The target is an NlpE N-terminal domain-containing protein from Spirosomataceae.

Target sequence: MVFALHTVGNMKETILIYVSILIAGGSLSGCSDVDPERAAVIIQRDYTMCGACGGWFVQIDSVQYRADVAAPYNKEFTPVWIRFKKDESDGLKVWGRWINITSIRNRE

Starting nanobody, numbered sequentially along the chain: QLQLVESGGGLVQAGGSLRLSCTASGSTFLMGWFRQGPGKEREFVAVIDVSDGGTYYVDSVKGRFTISRDNAKNTLYLQMNSLKSEDTAVYYCAAKLHTSPRDGYWGKGTRVTVSS

The predicted pose of the binder on its target:
């Protein structure tokens, strides 16, 4: 079993860690196909009425995304840990920079 | 301040082709085309994600319109083939700069009229 070292050798490429090979049986740590949590802030709700609008603005590093955020995290300026995937199901989702949050929890 | 300068609109017969261009004065994360037909709200046409080159279209133009971008010239294109009368609209170039999904910039629009 080999993992790609490109992401560990250059911190700007950390998201390129390739660990998707399935291994039957017991194992060492680091054999996970779940993306690491990202530090984020739930910023504010968007009340704009347009096809790409709505949801909550979510800050992750220097980038803001848009997401549906469930209680109890749907509060302004709430720090969270999230996992997410970009919503590329259609052009309005892409234009709105929508993400689908797959896990969320409080961050101090 | 981002500026978007559009060109290429005009009058064309049904079945014909036009290519729209839009030059952006700065870096962008998303670029796209929207259109507004007579008496209608502005609607999405196509978008390109500058970071990975992914393209997305409204269903009514798939197979007929192609969005592309020349990164060196910071210029967005919309190749429109097999034009129909329902494509008659003012076409707007749109862009989002770096990181905010709430901020967008719009060109003044270029008129496309498709005669039957």
């Amino acid at each position: 079993m080999v993992f790609a070292l490109h992401t560990v050798g250059n911190m700007k490429e950390t998201i390129l860690i390739y660990v998707s090979i399935l291994i039957a049986g017991g194992s060492l740590s680091g054999c996970s196909d779940v993306d690491p949590e990202r530090a984020a802030v739930i910023i504010q709700r968007d009340y704009t009425m347009c096809g790409a609008c709505g949801g909550w603005f979510v800050q992750i590093d220097s980038v803001q995304y848009r997401a549906d955020v469930a209680a109890p995290y749907n509060k302004e300026f709430t720090p969270v840990w999230i996992r997410f995937k970009k919503d590329e199901s259609d052009g309005l989702k892409v234009w709105g920079r929508w993400i689908n949050i797959t896990s969320i929890r409080n961050r101090e | 301040q981002l500026q978007l300068v559009e060109s290429g609109g005009g009058l064309v017969q049904a079945g014909g082709s036009l290519r729209l261009s839009c030059t952006a004065s700065g870096s962008t994360f998303l670029m796209g085309w929207f259109r507004q037909g007579p008496g209608k709200e502005r609607e999405f046409v196509a978008v390109i994600d500058v970071s990975d080159g992914g393209t997305y279209y409204v269903d009514s133009v798939k197979g007929r319109f192609t969005i592309s971008r020349d990164n060196a010239k910071n210029t967005l294109y919309l190749q429109m083939n097999s034009l129909k009368s329902e494509d008659t609209a003012v076409y707007y170039c749109a862009a989002k700069l770096h990181t905010s999904p709430r901020d967008g910039y719009w060109g003044k629009g270029t008129r496309v009229t498709v005669s039957s």

Every structure and every shift in binding described here is a computational prediction, unconfirmed by measurement.

Problem: Does L30->E/V47->N in the binder reduce binding to the target?

Solution: Yes, predicted binding falls sharply. Binder L30 and V47 both rest against target V94 and W95, with V47 also reaching G91. The variant has no reliable pose, plausibly because polar side chains suit this greasy patch poorly.

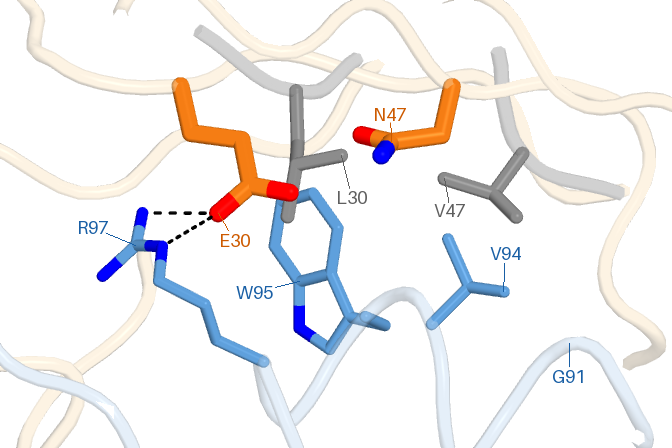
L30->E/V47->N, with old side chains in gray, new ones in orange, and target G91, V94, W95 and R97 in blue. Dashes in these pictures mark polar contacts in a single prediction; the discussion ignores those that don't recur across predictions.

Problem: What's the likely effect of K96->T/P101->T?

Solution: Likely a large loss in binding. Binder K96 lies against target W95 and hydrogen-bonds to its backbone, while binder P101 meets target F57, Q64, Y65 and R97. With both replaced, no convincing complex emerges, and either change could be responsible.

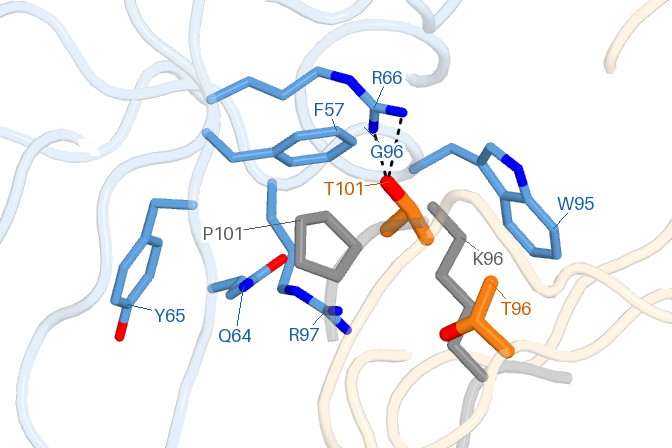
K96->T/P101->T with target F57, Q64, Y65, R66, W95 and R97.

Problem: Does V47->I give better affinity than the starting design has?

Solution: No, predicted affinity is poorer, and the pose becomes uncertain. Isoleucine is still hydrophobic but a little larger, which suggests limited room against target G91, V94 and W95.

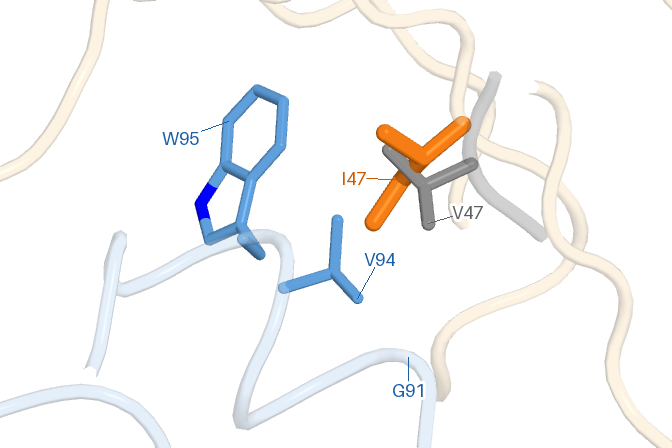
V47->I beside target G91, V94 and W95.

Problem: Following F29->D/A95->I, how does the binder compare with the starting design?

Solution: It is predicted to bind better and becomes the best design so far. Binder F29 only grazes target R97, whereas the negatively charged D29 forms a salt bridge with it. Binder position 95 just brushes target W95 either way. The bridge is an appealing explanation, though neither change is tested alone.

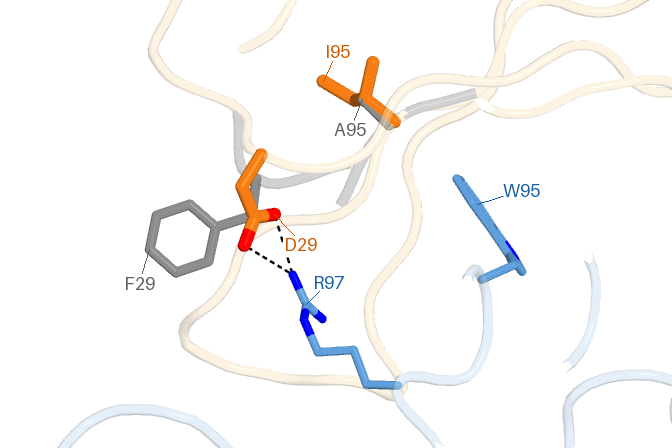
F29->D/A95->I with target W95 and R97.

Problem: Does S100->W reduce binding?

Solution: No, predicted binding holds. Binder S100 hardly reaches target R97, and tryptophan finds no lasting partner, so its bulk seems to add nothing. Binder Y56 also loses touch with target E88. Serine stays.

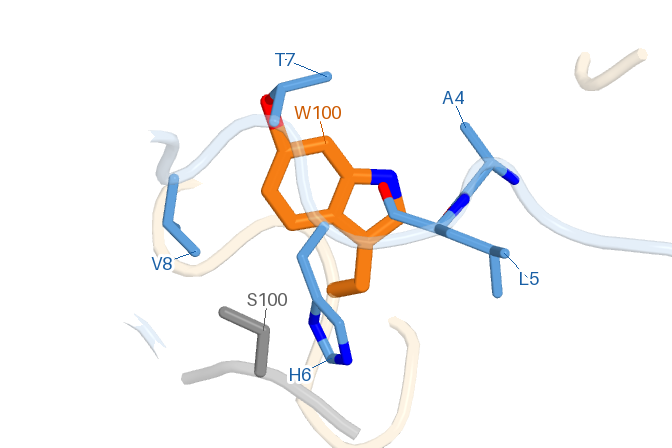
S100->W, with the old binder laid onto the new pose and target A4, L5, H6, T7 and V8 drawn.

Problem: What's the likely effect of G54->K?

Solution: Likely a gain in binding, and the change is kept. Binder G54 has no stable target contact, but the long, positive lysine reaches target E88 to form a salt bridge. It may also offset repulsion between that glutamate and binder D52.

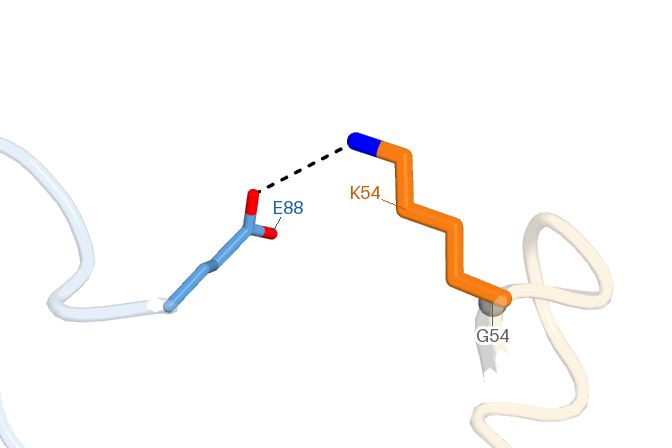
G54->K beside target E88.

Problem: Does G32->I/Y56->D give better affinity than the best design so far?

Solution: No, predicted affinity is far poorer, with no dependable pose. Binder Y56 covers target E88, G91 and V94, and aspartate would trade its ring for a negative charge near that glutamate. Binder G32 skims target W95, so added bulk there may also hurt.

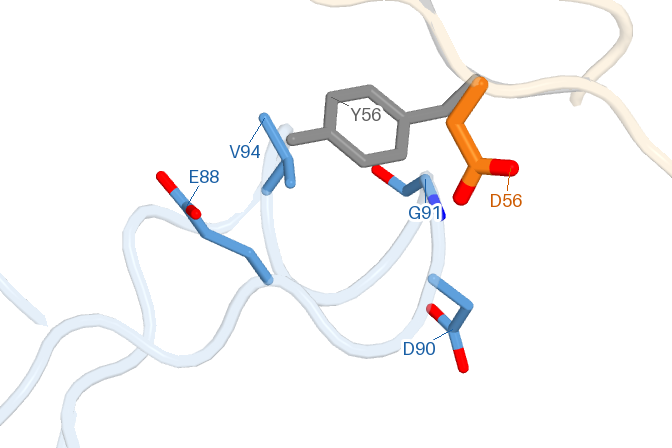
Y56->D laid onto the earlier design's pose, with target E88, D90, G91 and V94.

Problem: Following L30->K/Y56->E, how does the binder compare with the best design so far?

Solution: It is predicted to bind much worse and cannot be placed reliably. Binder L30 lies against target V94, W95 and R97, and binder Y56 against target E88, G91 and V94. Each replacement probably sacrifices nonpolar contact while bringing like charges together.

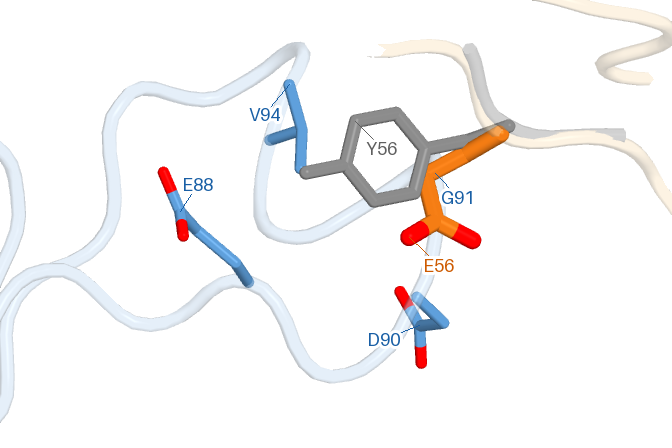
Y56->E with target E88, D90, G91 and V94.

Problem: Does Y56->F reduce binding?

Solution: No, modelled binding holds. Phenylalanine still leans on target E88 and V94, though no longer G91, and the backbone of binder P101 gains a hydrogen bond to target R66. The ring appears to matter more than the hydroxyl. Tyrosine is retained.

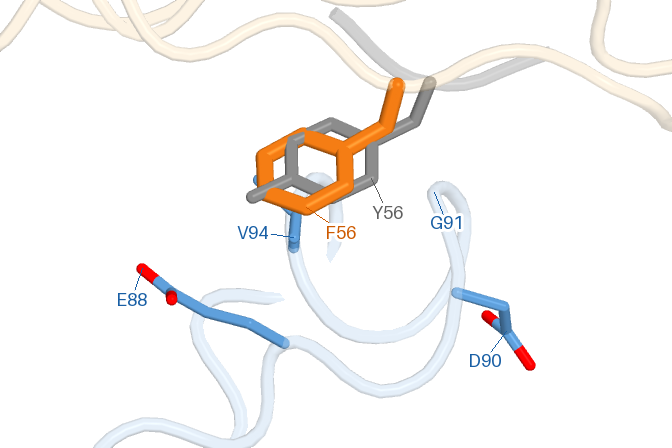
Y56->F with target E88, D90, G91 and V94.

Problem: What's the likely effect of A94->L?

Solution: Likely a loss in binding. Both side chains press against target W95. Elsewhere, binder F34 gains contact with target L92, but binder R102 loses its hydrogen bond to target Q44. The larger leucine may nudge the interface out of position.

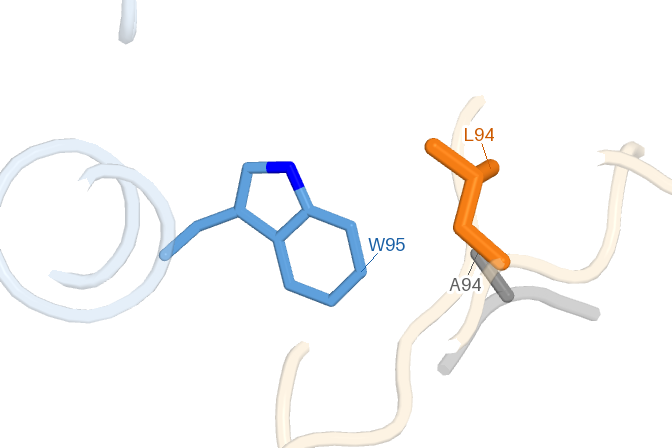
A94->L beside target W95.

Problem: Does H98->V give better affinity than the best design so far?

Solution: No, predicted affinity is about equal, so histidine stays. Binder H98 sits against target V63, while valine only brushes target S62. A new hydrogen bond from binder R102 to target Q64 may compensate.

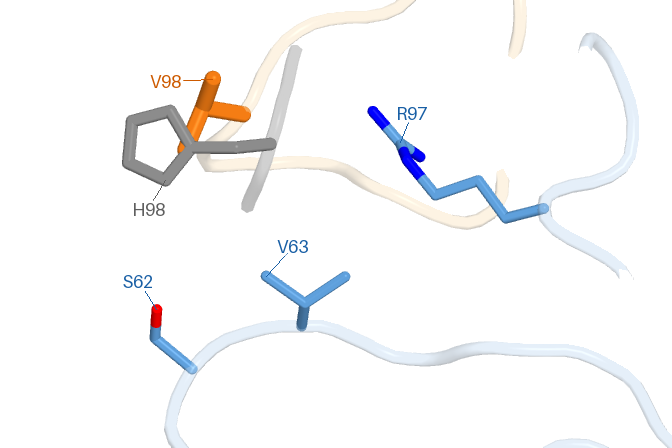
H98->V with target S62, V63 and R97.

Problem: Following G32->W/H98->D, how does the binder compare with the best design so far?

Solution: It is expected to bind far worse, and no trustworthy pose emerges. Tryptophan may crowd the spot where binder G32 approaches target W95, while aspartate puts a charge where binder H98 meets the nonpolar target V63. This step cannot separate those effects.

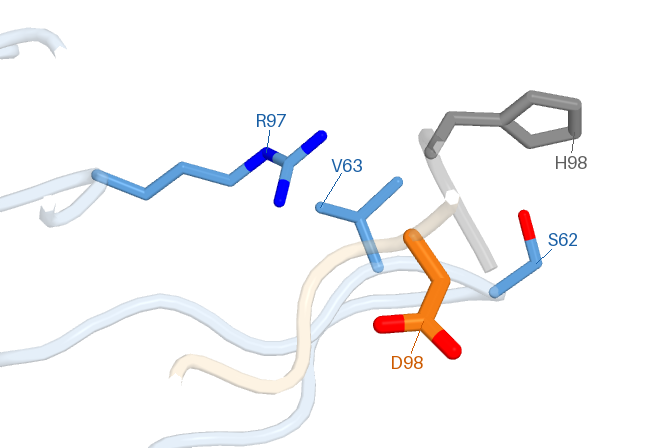
H98->D laid onto the earlier design's pose, with target S62, V63 and R97.

Problem: Does I95->H reduce binding?

Solution: No, predicted binding holds, and isoleucine stays. Both residues make only glancing contact with target W95. That tolerance hints that binder D29 is the more useful half of the earlier paired change.

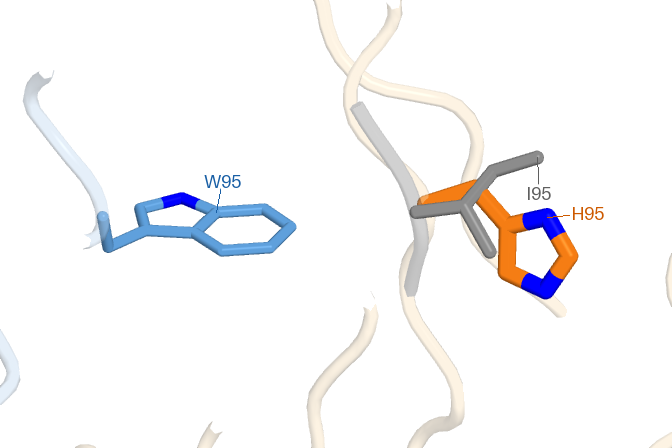
I95->H beside target W95.

Problem: What's the likely effect of L97->N?

Solution: Likely a gain in binding, so asparagine is carried forward. The binder's backbone here hydrogen-bonds to target R97 with either side chain. The only addition is binder D49 approaching the similarly charged target E88, so the contacts don't explain the gain.

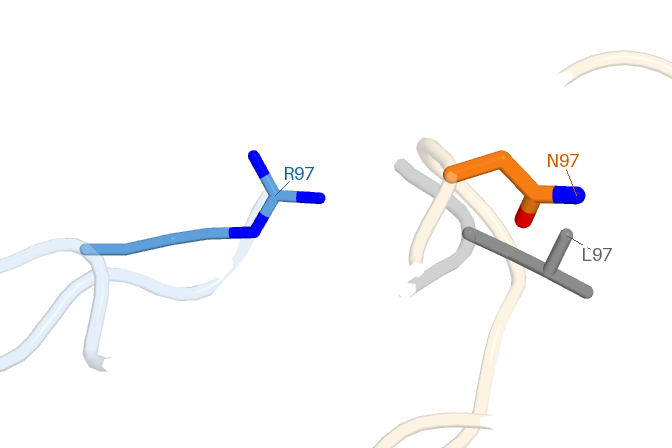
Binder L97->N beside target R97.

Problem: Does R102->L give better affinity than the best design so far?

Solution: No, computed affinity is poorer. Binder R102 hydrogen-bonds to target Q44 and Q64 and lies along target Q44 and F57. Leucine keeps only the F57 contact, which suggests that arginine's polar tip matters.

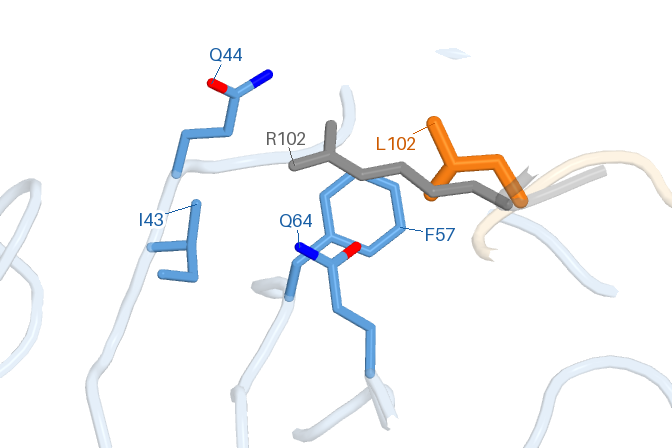
R102->L with target I43, Q44, F57 and Q64.

Problem: Following A94->Y/D103->Y, how does the binder compare with the best design so far?

Solution: It is predicted to bind much worse, with no credible pose. Binder A94 abuts target W95, where even leucine seems too big. Binder D103 lightly touches target R66 and W95, and losing its negative charge near that arginine may contribute.

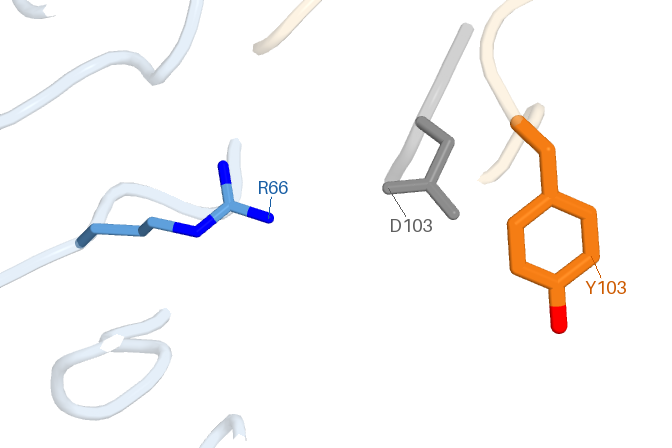
D103->Y laid onto the earlier design's pose, with target R66.

Problem: Does M31->Q reduce binding?

Solution: Yes, predicted binding drops. Both side chains scarcely reach target W95, and binder D49 no longer sits near target E88. Neither observation accounts for the loss.

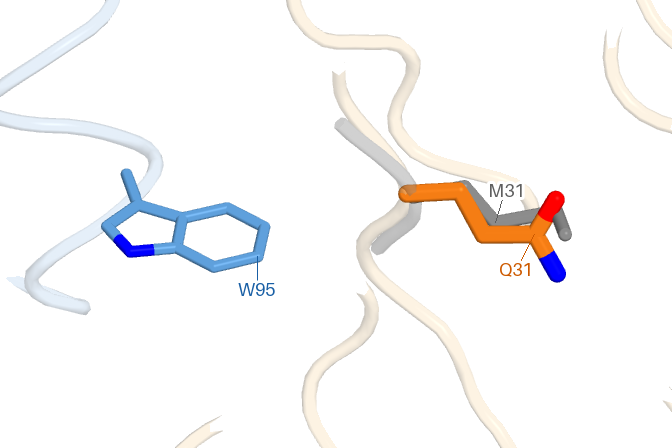
M31->Q beside target W95.

Problem: What's the likely effect of V47->A/A94->P?

Solution: Likely a loss in binding. Alanine gives up valine's contacts with target G91 and V94 and merely grazes target W95, which proline still meets. Binder T99, S100 and P101 gain contacts, but binder L30 leaves target R97 and binder R102 loses its hydrogen bond to target Q44. Either change could drive this rearrangement.

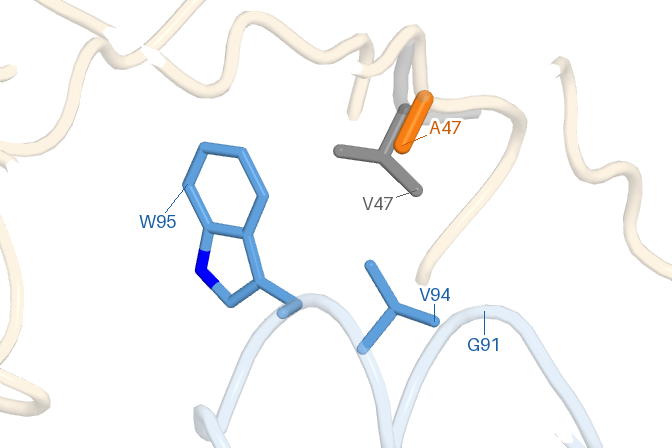
V47->A with target G91, V94 and W95.

The best design overall carries F29->D/G54->K/A95->I/L97->N. It is predicted to bind far better than the start, with moderate confidence in its modelled interface.

Final sequence: QLQLVESGGGLVQAGGSLRLSCTASGSTDLMGWFRQGPGKEREFVAVIDVSDGKTYYVDSVKGRFTISRDNAKNTLYLQMNSLKSEDTAVYYCAIKNHTSPRDGYWGKGTRVTVSS

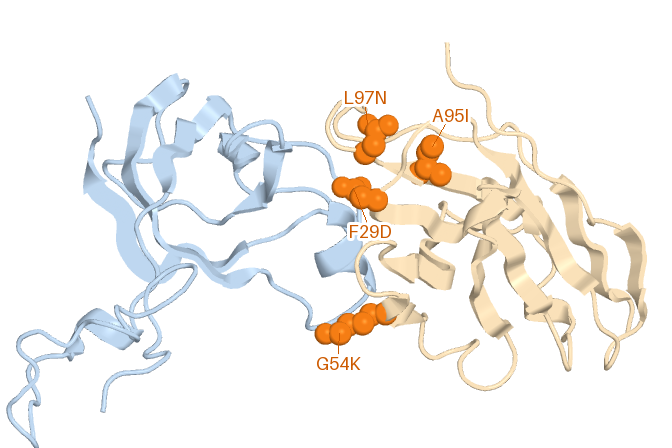
The whole final complex, with the target in pale blue, the binder in pale orange, and side chains that differ from the start as orange spheres.

The predictions favor a close hydrophobic fit around the target's helical G91, L92, V94 and W95, supplied by binder L30, F34, F44, V47, Y56 and A94. Size appears to matter: valine at binder position 47 and alanine at 94 fare better than their larger relatives, while 56 accepts tyrosine or phenylalanine.

Around that core, they favor complementary polar groups on the binder: an acid at 29 for target R97, a lysine at 54 for target E88, and an arginine at 102 for target Q44 and Q64. The favored binder also keeps K96 against target W95, along with M31 and N97, whose advantages the contacts leave unexplained. Binder positions 95, 98 and 100 each tolerate the single change tried there.

The predictions argue against putting charged or polar side chains into the hydrophobic patch, removing the hydrogen bonds of binder R102, or replacing binder K96 and P101 together. They also disfavor extra bulk at binder positions 47 and 94, and possibly at 32.